The target is a sigma factor-like helix-turn-helix DNA-binding protein from Weissella confusa: MVEALSVLPDIERKVILLKYIQVLQWFAVSDRLHLSERRLQQIMHKALNDFGIAYSETLREKPQERL

The starting binder is an antibody Fv: VH: QVQLQETGGGLVQPGGSMKISCVTSGFTLSYNAASWVRQSPGKGLEWVAEIFFLIGETTTYYAPSVKGRFTVSRDDSQNMVYLQMNNLRAEDTGIYYCAQPEGGIDYMAYWGQGTTVTVSS VL: DIVLTQTPLTLPVSPGQRATISCRASQSLLDFGSDQLNWYQQKPGQPPKLLVHAASNLASGVPARFSGSGSGTDFTLTIHPVEPEDFATYYCQQGGGDTVTFGGGTKLEIK

The site is mostly helical. It runs from a hydrophobic patch at Ile11 and Leu35, past Ser36, Arg38 and Arg39, along Gln41, Gln42 and His45, to a second patch at Tyr20, Met44 and Leu48. Target residues have no prefix, while H: and L: mark the binder's heavy and light chains, each numbered sequentially. Structures and outcomes alike are a model's in silico estimates, not measurements. Each candidate is made from, and compared with, the working design, the best so far.

What do H:S30D, H:F53Y and L:D98L do to the starting binder?

Prediction: They are expected to reduce affinity sharply. Neither heavy-chain position has a steady contact beforehand, and L:Asp98 only grazes Ser36 and Arg38. Losing a negative charge near arginine may matter, but the candidate has no reliable pose to show it.

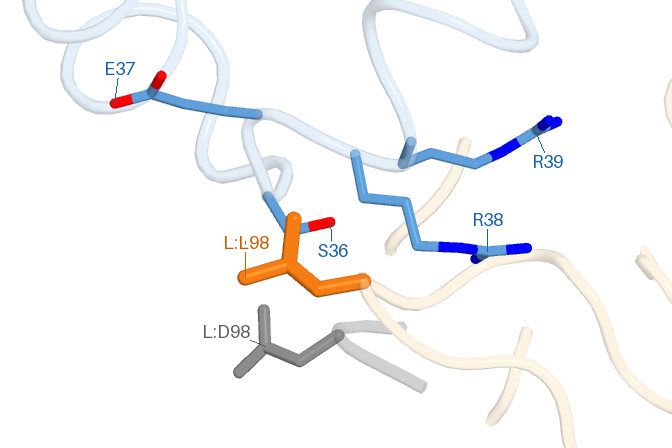
L:D98L near Ser36, Glu37, Arg38 and Arg39, with the candidate laid onto the earlier pose (old side chain gray, new orange, target blue). Throughout, dashed lines are the polar contacts of just the one model drawn; the description keeps to bonds found in a majority of the models.

How does the binder fare with H:E50M, H:G103D and L:Q36N?

Prediction: This set is predicted to be very harmful. H:Glu50 forms a salt bridge with Arg38, L:Gln36 hydrogen-bonds to Arg39, and H:Gly103 skims Asn49. Methionine cannot keep the bridge, and the shorter asparagine may not reach its partner, though the new arrangement is uncertain.

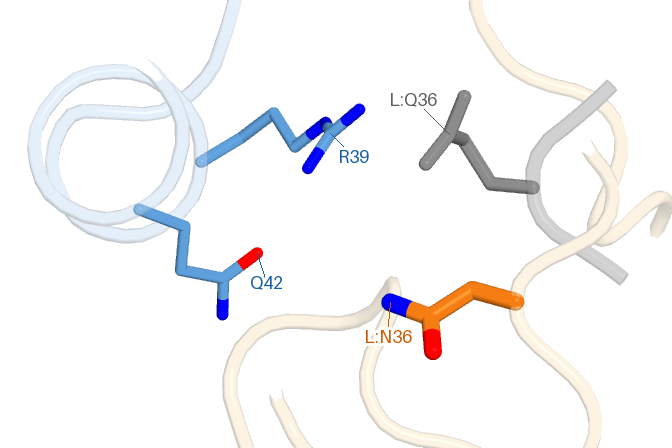
L:Q36N beside Arg39 and Gln42.

What follows from pairing H:Y31N with L:G95T?

Prediction: The pair is predicted to improve binding, and both mutations enter the working design. L:Thr95 keeps glycine's backbone hydrogen bond to Arg38 but drops the one to Gln42, while H:Asn31, like the tyrosine, has no steady partner. Elsewhere, H:Asp106 gains a salt bridge with Arg38 and H:Ile105 settles against Lys46. These gains may outweigh the loss of H:Ala33's packing with His45 and L:Gly97's bond to Arg38.

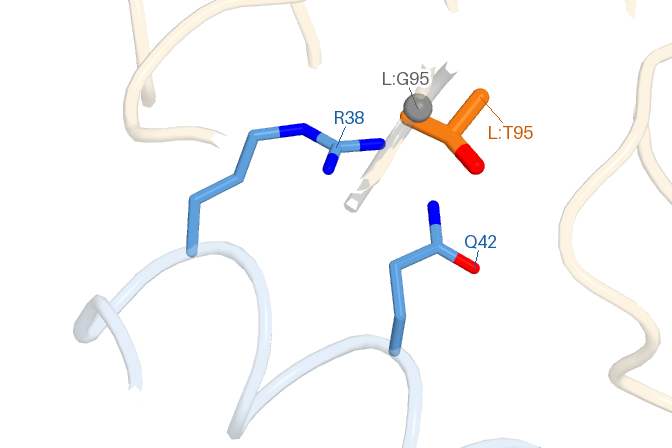
L:G95T beside Arg38 and Gln42.

Do H:I105V, L:G96I and L:G97E help or hurt?

Prediction: They are predicted to weaken binding. The shorter H:Val105 loses Lys46, L:Glu97 lacks glycine's backbone bond to Ser36, and L:Ile96 remains at the fringe of Ser36 and Arg39. New bonds from H:Tyr61 and L:Asp98 to the target's backbone apparently fail to compensate.

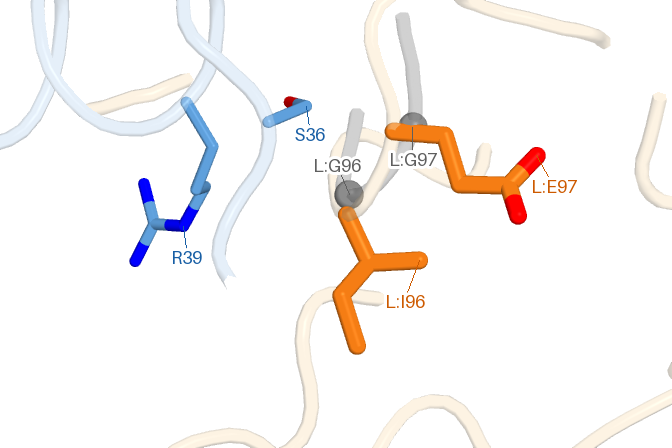
L:G97E and L:G96I near Ser36 and Arg39.

What happens with H:L54R, H:P101F and L:T95W?

Prediction: The predicted effect is strongly negative. H:Leu54 nestles among Gln41, Met44, His45 and Leu48, H:Pro101 brushes His45, and L:Thr95 bonds to Arg38. No dependable pose emerges afterward. A charge in a partly hydrophobic patch and two bulky rings are all plausible causes.

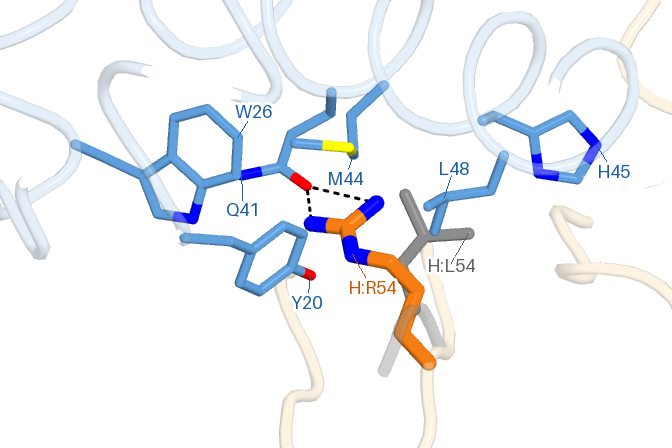
H:L54R among Tyr20, Trp26, Gln41, Met44, His45 and Leu48.

How does the interface respond to H:T59G and L:G96L?

Prediction: They are predicted to impair binding severely. Glycine removes the side chain with which H:Thr59 rests against Gln41, its hydrogen-bond partner. Leucine adds nonpolar bulk where L:Gly96 lies close to Ser36 and Arg39. Either could be responsible, and the candidate cannot be placed with confidence.

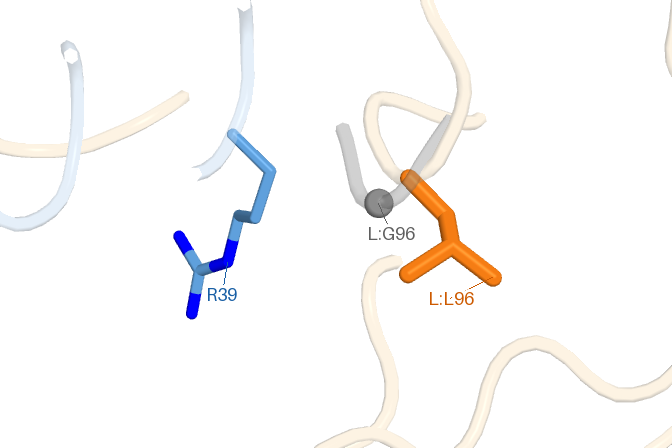
L:G96L beside Arg39.

Where do H:F52Y, H:D106G and L:F32V lead?

Prediction: They are predicted to be harmless but bring no clear gain, so the working design stays. H:Tyr52 keeps the ring's contacts with Gln41 and Gln42, and L:Val32 still meets Ile11 and Leu35. H:Gly106 gives up salt bridges with Arg38 and Arg39 and a hydrogen bond to Gln42. New backbone bonds, from L:Thr95 to Gln42 and L:Gly97 to Arg38, may offset that.

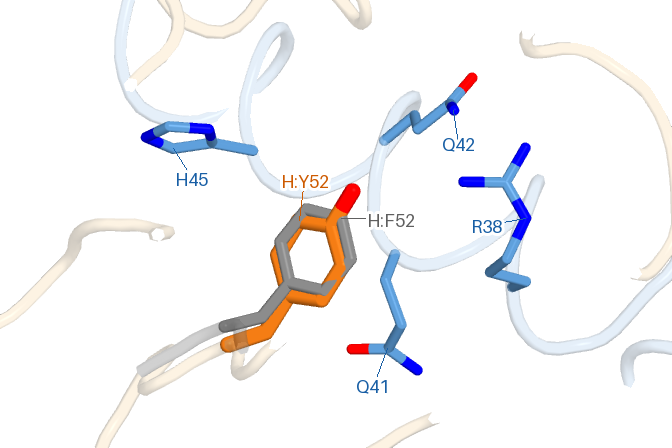
H:F52Y near Arg38, Gln41, Gln42 and His45.

What about H:F52R, L:D31S and L:G97L?

Prediction: These are expected to reduce affinity. H:Arg52 keeps the glutamine contacts and bonds to His45, but brings a positive charge close to Arg38. L:Ser31 replaces a salt bridge to Arg39 with a hydrogen bond, and L:Leu97's backbone bonds to Arg38 instead of Ser36. The poorer charge match probably outweighs gains elsewhere, including a salt bridge from H:Glu57 to Lys19.

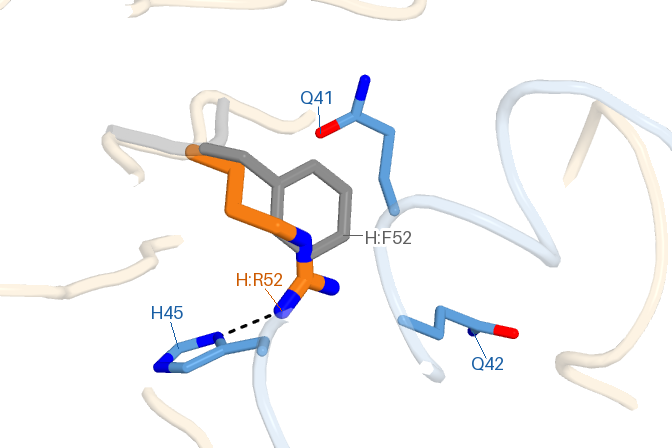
H:F52R beside Gln41, Gln42 and His45.

What is the effect of H:A33N, H:F52Y and L:D31I?

Prediction: They are predicted to weaken binding greatly, and no trustworthy pose results. Isoleucine cannot replace L:Asp31's salt bridge with Arg39, and asparagine may crowd His45, which H:Ala33 lightly touches. H:F52Y is a less likely cause, having appeared in a neutral combination.

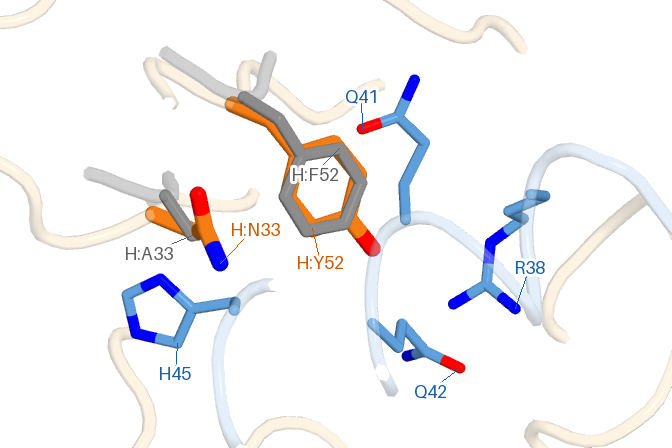
H:F52Y and H:A33N near Arg38, Gln41, Gln42 and His45.

What if the third heavy-chain loop takes H:G104P and H:D106G?

Prediction: The predicted effect is very negative. H:Pro104 turns light contact with His45 and Lys46 into packing, while H:Gly106 forfeits the arginine bridges. Meanwhile H:Leu54 and H:Thr59 stop packing against Gln41, and H:Phe52 shifts from Gln42 to His45. Since H:D106G is tolerated in another combination, the rigid proline may be what disturbs the fit.

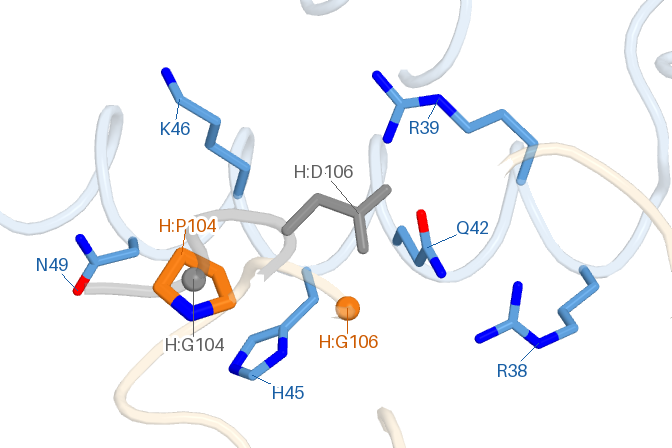
H:G104P and H:D106G along Arg38, Arg39, Gln42, His45, Lys46 and Asn49.

How do H:F52S, H:D106G and L:G97K compare with the working design?

Prediction: They are predicted to be highly harmful. H:Ser52 bonds to His45 but loses the ring's packing against Gln41 and Gln42. H:Thr59's packing with Gln41 and H:Asp106's bridges also go. L:Lys97's backbone switches from Ser36 to Arg38, and L:Thr95 gains hydrogen bonds. Such polar contacts seem a poor substitute for a broad aromatic surface.

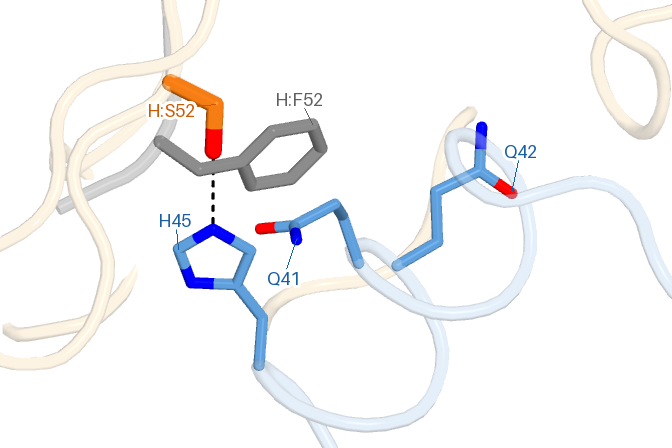
H:F52S beside Gln41, Gln42 and His45.

What comes of H:L54Y, H:E57D and L:D31Q?

Prediction: They are predicted to impair binding. H:Tyr54 keeps Met44 and Leu48 and bonds to Gln41, but loses His45. The shorter H:Asp57 drops the hydrogen bond to Trp26. L:Gln31 touches Leu35 and bonds to Arg39, but lacks the charge for a salt bridge. Any of these losses could contribute.

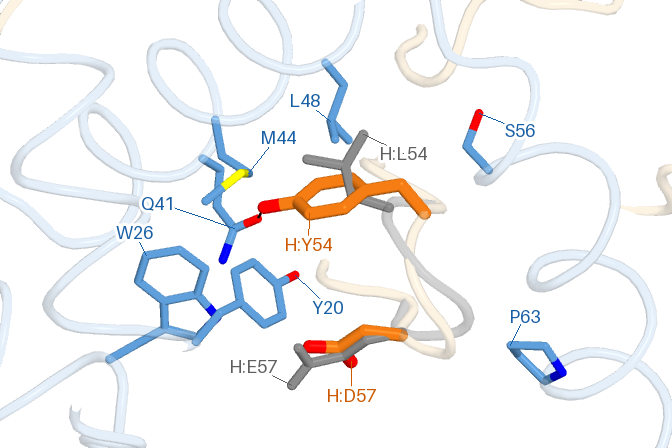
H:L54Y and H:E57D near Tyr20, Trp26, Gln41, Met44 and Leu48, with the old binder laid onto the new pose.

Which way do H:G104E and L:T95W move the design?

Prediction: They are expected to reduce affinity steeply, leaving the pose unresolved. H:Gly104 lies close to Gln42, His45, Lys46 and Asn49, and L:Thr95's backbone holds Arg38. Neither spot may have room for a large side chain.

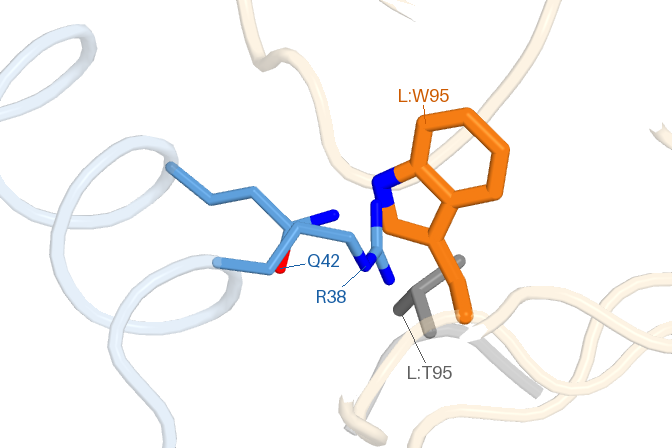
L:T95W beside Arg38 and Gln42.

What do H:I55L, H:G103P and H:G104E bring?

Prediction: They are predicted to weaken binding markedly. H:Leu55 retains Leu48 but loses Tyr20, H:Pro103 loses glycine's faint contacts with Lys46 and Asn49, and H:Glu104 forms no salt bridge with nearby Lys46. The light chain gains backbone bonds to Ser36 and Arg38, but replacing both glycines may cost the heavy-chain loop a shape it needs.

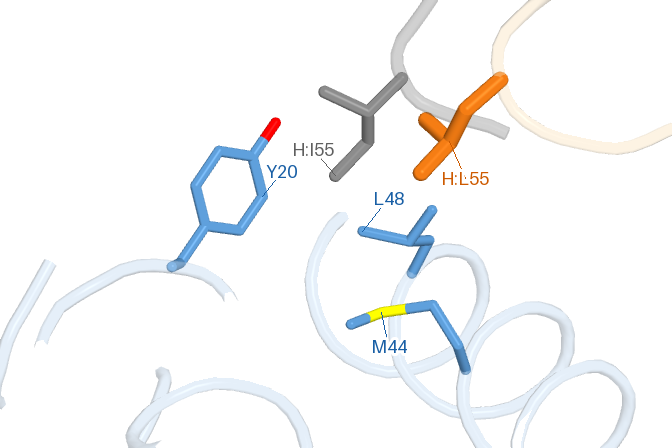
H:I55L near Tyr20, Met44 and Leu48.

And what of H:N32S, H:I55L and L:G96D?

Prediction: These are expected to enhance affinity, and all three are carried forward. Their own contacts do not explain why: H:Ser32 still grazes His45, H:Leu55 meets Tyr20 and Leu48 as isoleucine does, and L:Asp96 only skims Ser36 and Arg39. Backbone bonds do appear from H:Gly103 to Asn49 and L:Gly97 to Arg38, and an acid near the arginines may help. Leucine's acceptance here suggests that the previous candidate suffers mainly from its glycine replacements.

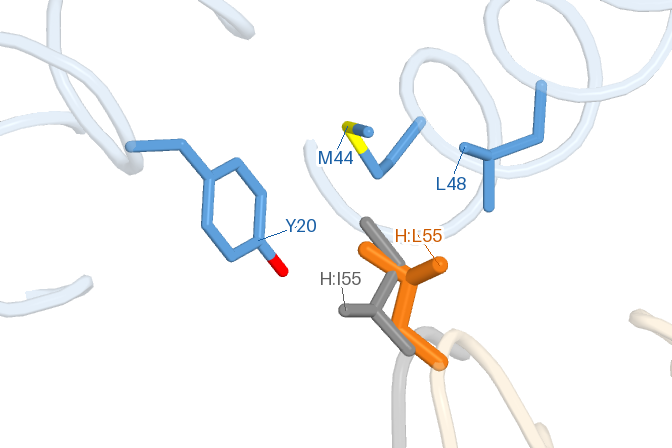
H:I55L beside Tyr20, Met44 and Leu48.

How does this working design take H:D106G, H:Y107A and L:F32Y?

Prediction: The set is predicted to strengthen binding and joins the working design. L:Tyr32 keeps Ile11 and Leu35, adds packing with Leu33, and hydrogen-bonds to that residue's backbone, presumably through its hydroxyl. By now H:Asp106, like H:Tyr107, has no steady target contact, so trimming them may cost little. L:Gln36 moves its hydrogen bond from Arg39 to Gln42, L:Thr95 also bonds to Gln42, and H:Ile105 leaves Lys46.

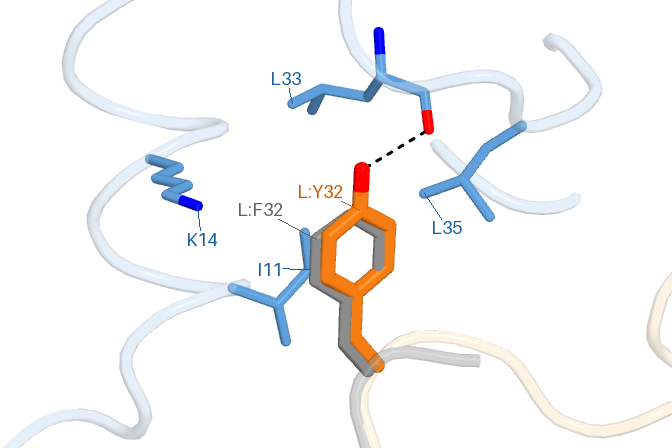
L:F32Y among Ile11, Lys14, Leu33 and Leu35.

What changes with H:G106K and L:Y32V?

Prediction: The pair is predicted to be very harmful. H:Lys106 rests against Gln42 but puts a positive charge near Arg39. L:Val32 keeps Ile11 and Leu35 but loses Leu33, and the bonds from L:Gln36 to Gln42 and L:Gly97 to Ser36 disappear. Valine is tolerated in place of phenylalanine in an earlier combination, so charge repulsion and the loss of tyrosine's extra contacts are the likely costs.

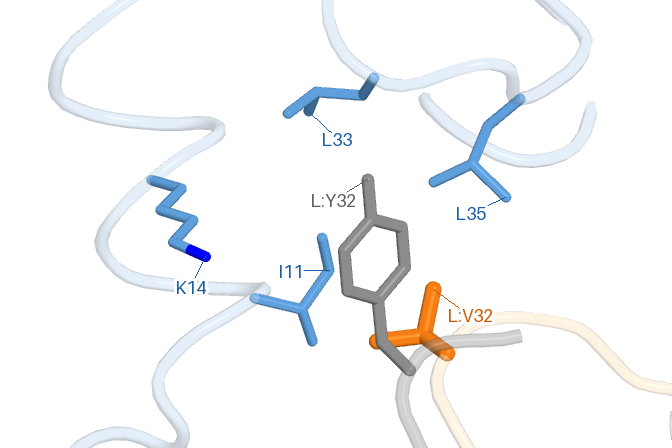
L:Y32V among Ile11, Lys14, Leu33 and Leu35.

The best design overall carries H:Y31N, H:N32S, H:I55L, H:D106G, H:Y107A, L:F32Y, L:G95T and L:G96D. Its interface is modelled with confidence, and it is predicted to bind far better than the start.

Its sequence is: VH: QVQLQETGGGLVQPGGSMKISCVTSGFTLSNSAASWVRQSPGKGLEWVAEIFFLLGETTTYYAPSVKGRFTVSRDDSQNMVYLQMNNLRAEDTGIYYCAQPEGGIGAMAYWGQGTTVTVSS VL: DIVLTQTPLTLPVSPGQRATISCRASQSLLDYGSDQLNWYQQKPGQPPKLLVHAASNLASGVPARFSGSGSGTDFTLTIHPVEPEDFATYYCQQTDGDTVTFGGGTKLEIK

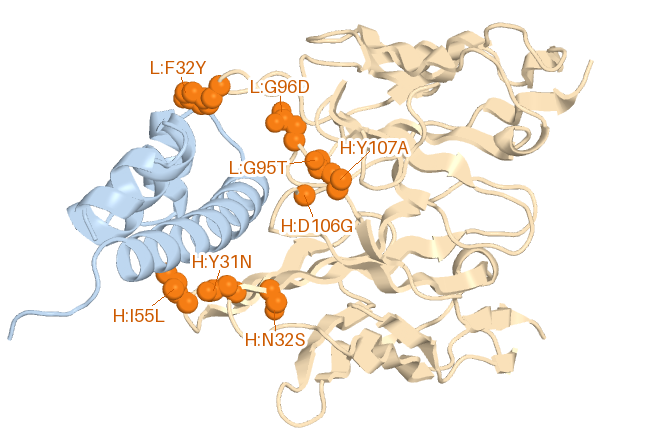
The final complex, with the target pale blue, the binder pale orange and side chains that differ from the start as orange spheres.

What, then, does this target want? Around Arg38 and Arg39, the predictions favor acids and backbone hydrogen bonds. In the final complex, H:Glu50 pairs with Arg38, while L:Asp31 and L:Asp96 pair with Arg39. The backbone from L:Thr95 to L:Gly97 holds Ser36, Arg38 and Gln42, and the polar side chains of L:Gln36 and L:Thr95 also bond to Gln42.

On either side, they favor fitted hydrophobic surfaces: an aromatic ring such as H:Phe52 over Gln41 and Gln42, aliphatic H:Leu54 and H:Leu55 across Tyr20, Met44 and Leu48, and L:Tyr32 against Ile11, Leu33 and Leu35. H:Thr59 and H:Tyr61 add packing at Gln41, and H:Gly103's backbone bonds to Asn49.

They disfavor positive charges near the arginines, removal of the bridging acids at H:Glu50 and L:Asp31, tryptophan in place of L:Thr95, and replacement of H:Gly103, H:Gly104 or L:Gly97. Because every candidate combines mutations, each of these preferences is an inference rather than an isolated effect.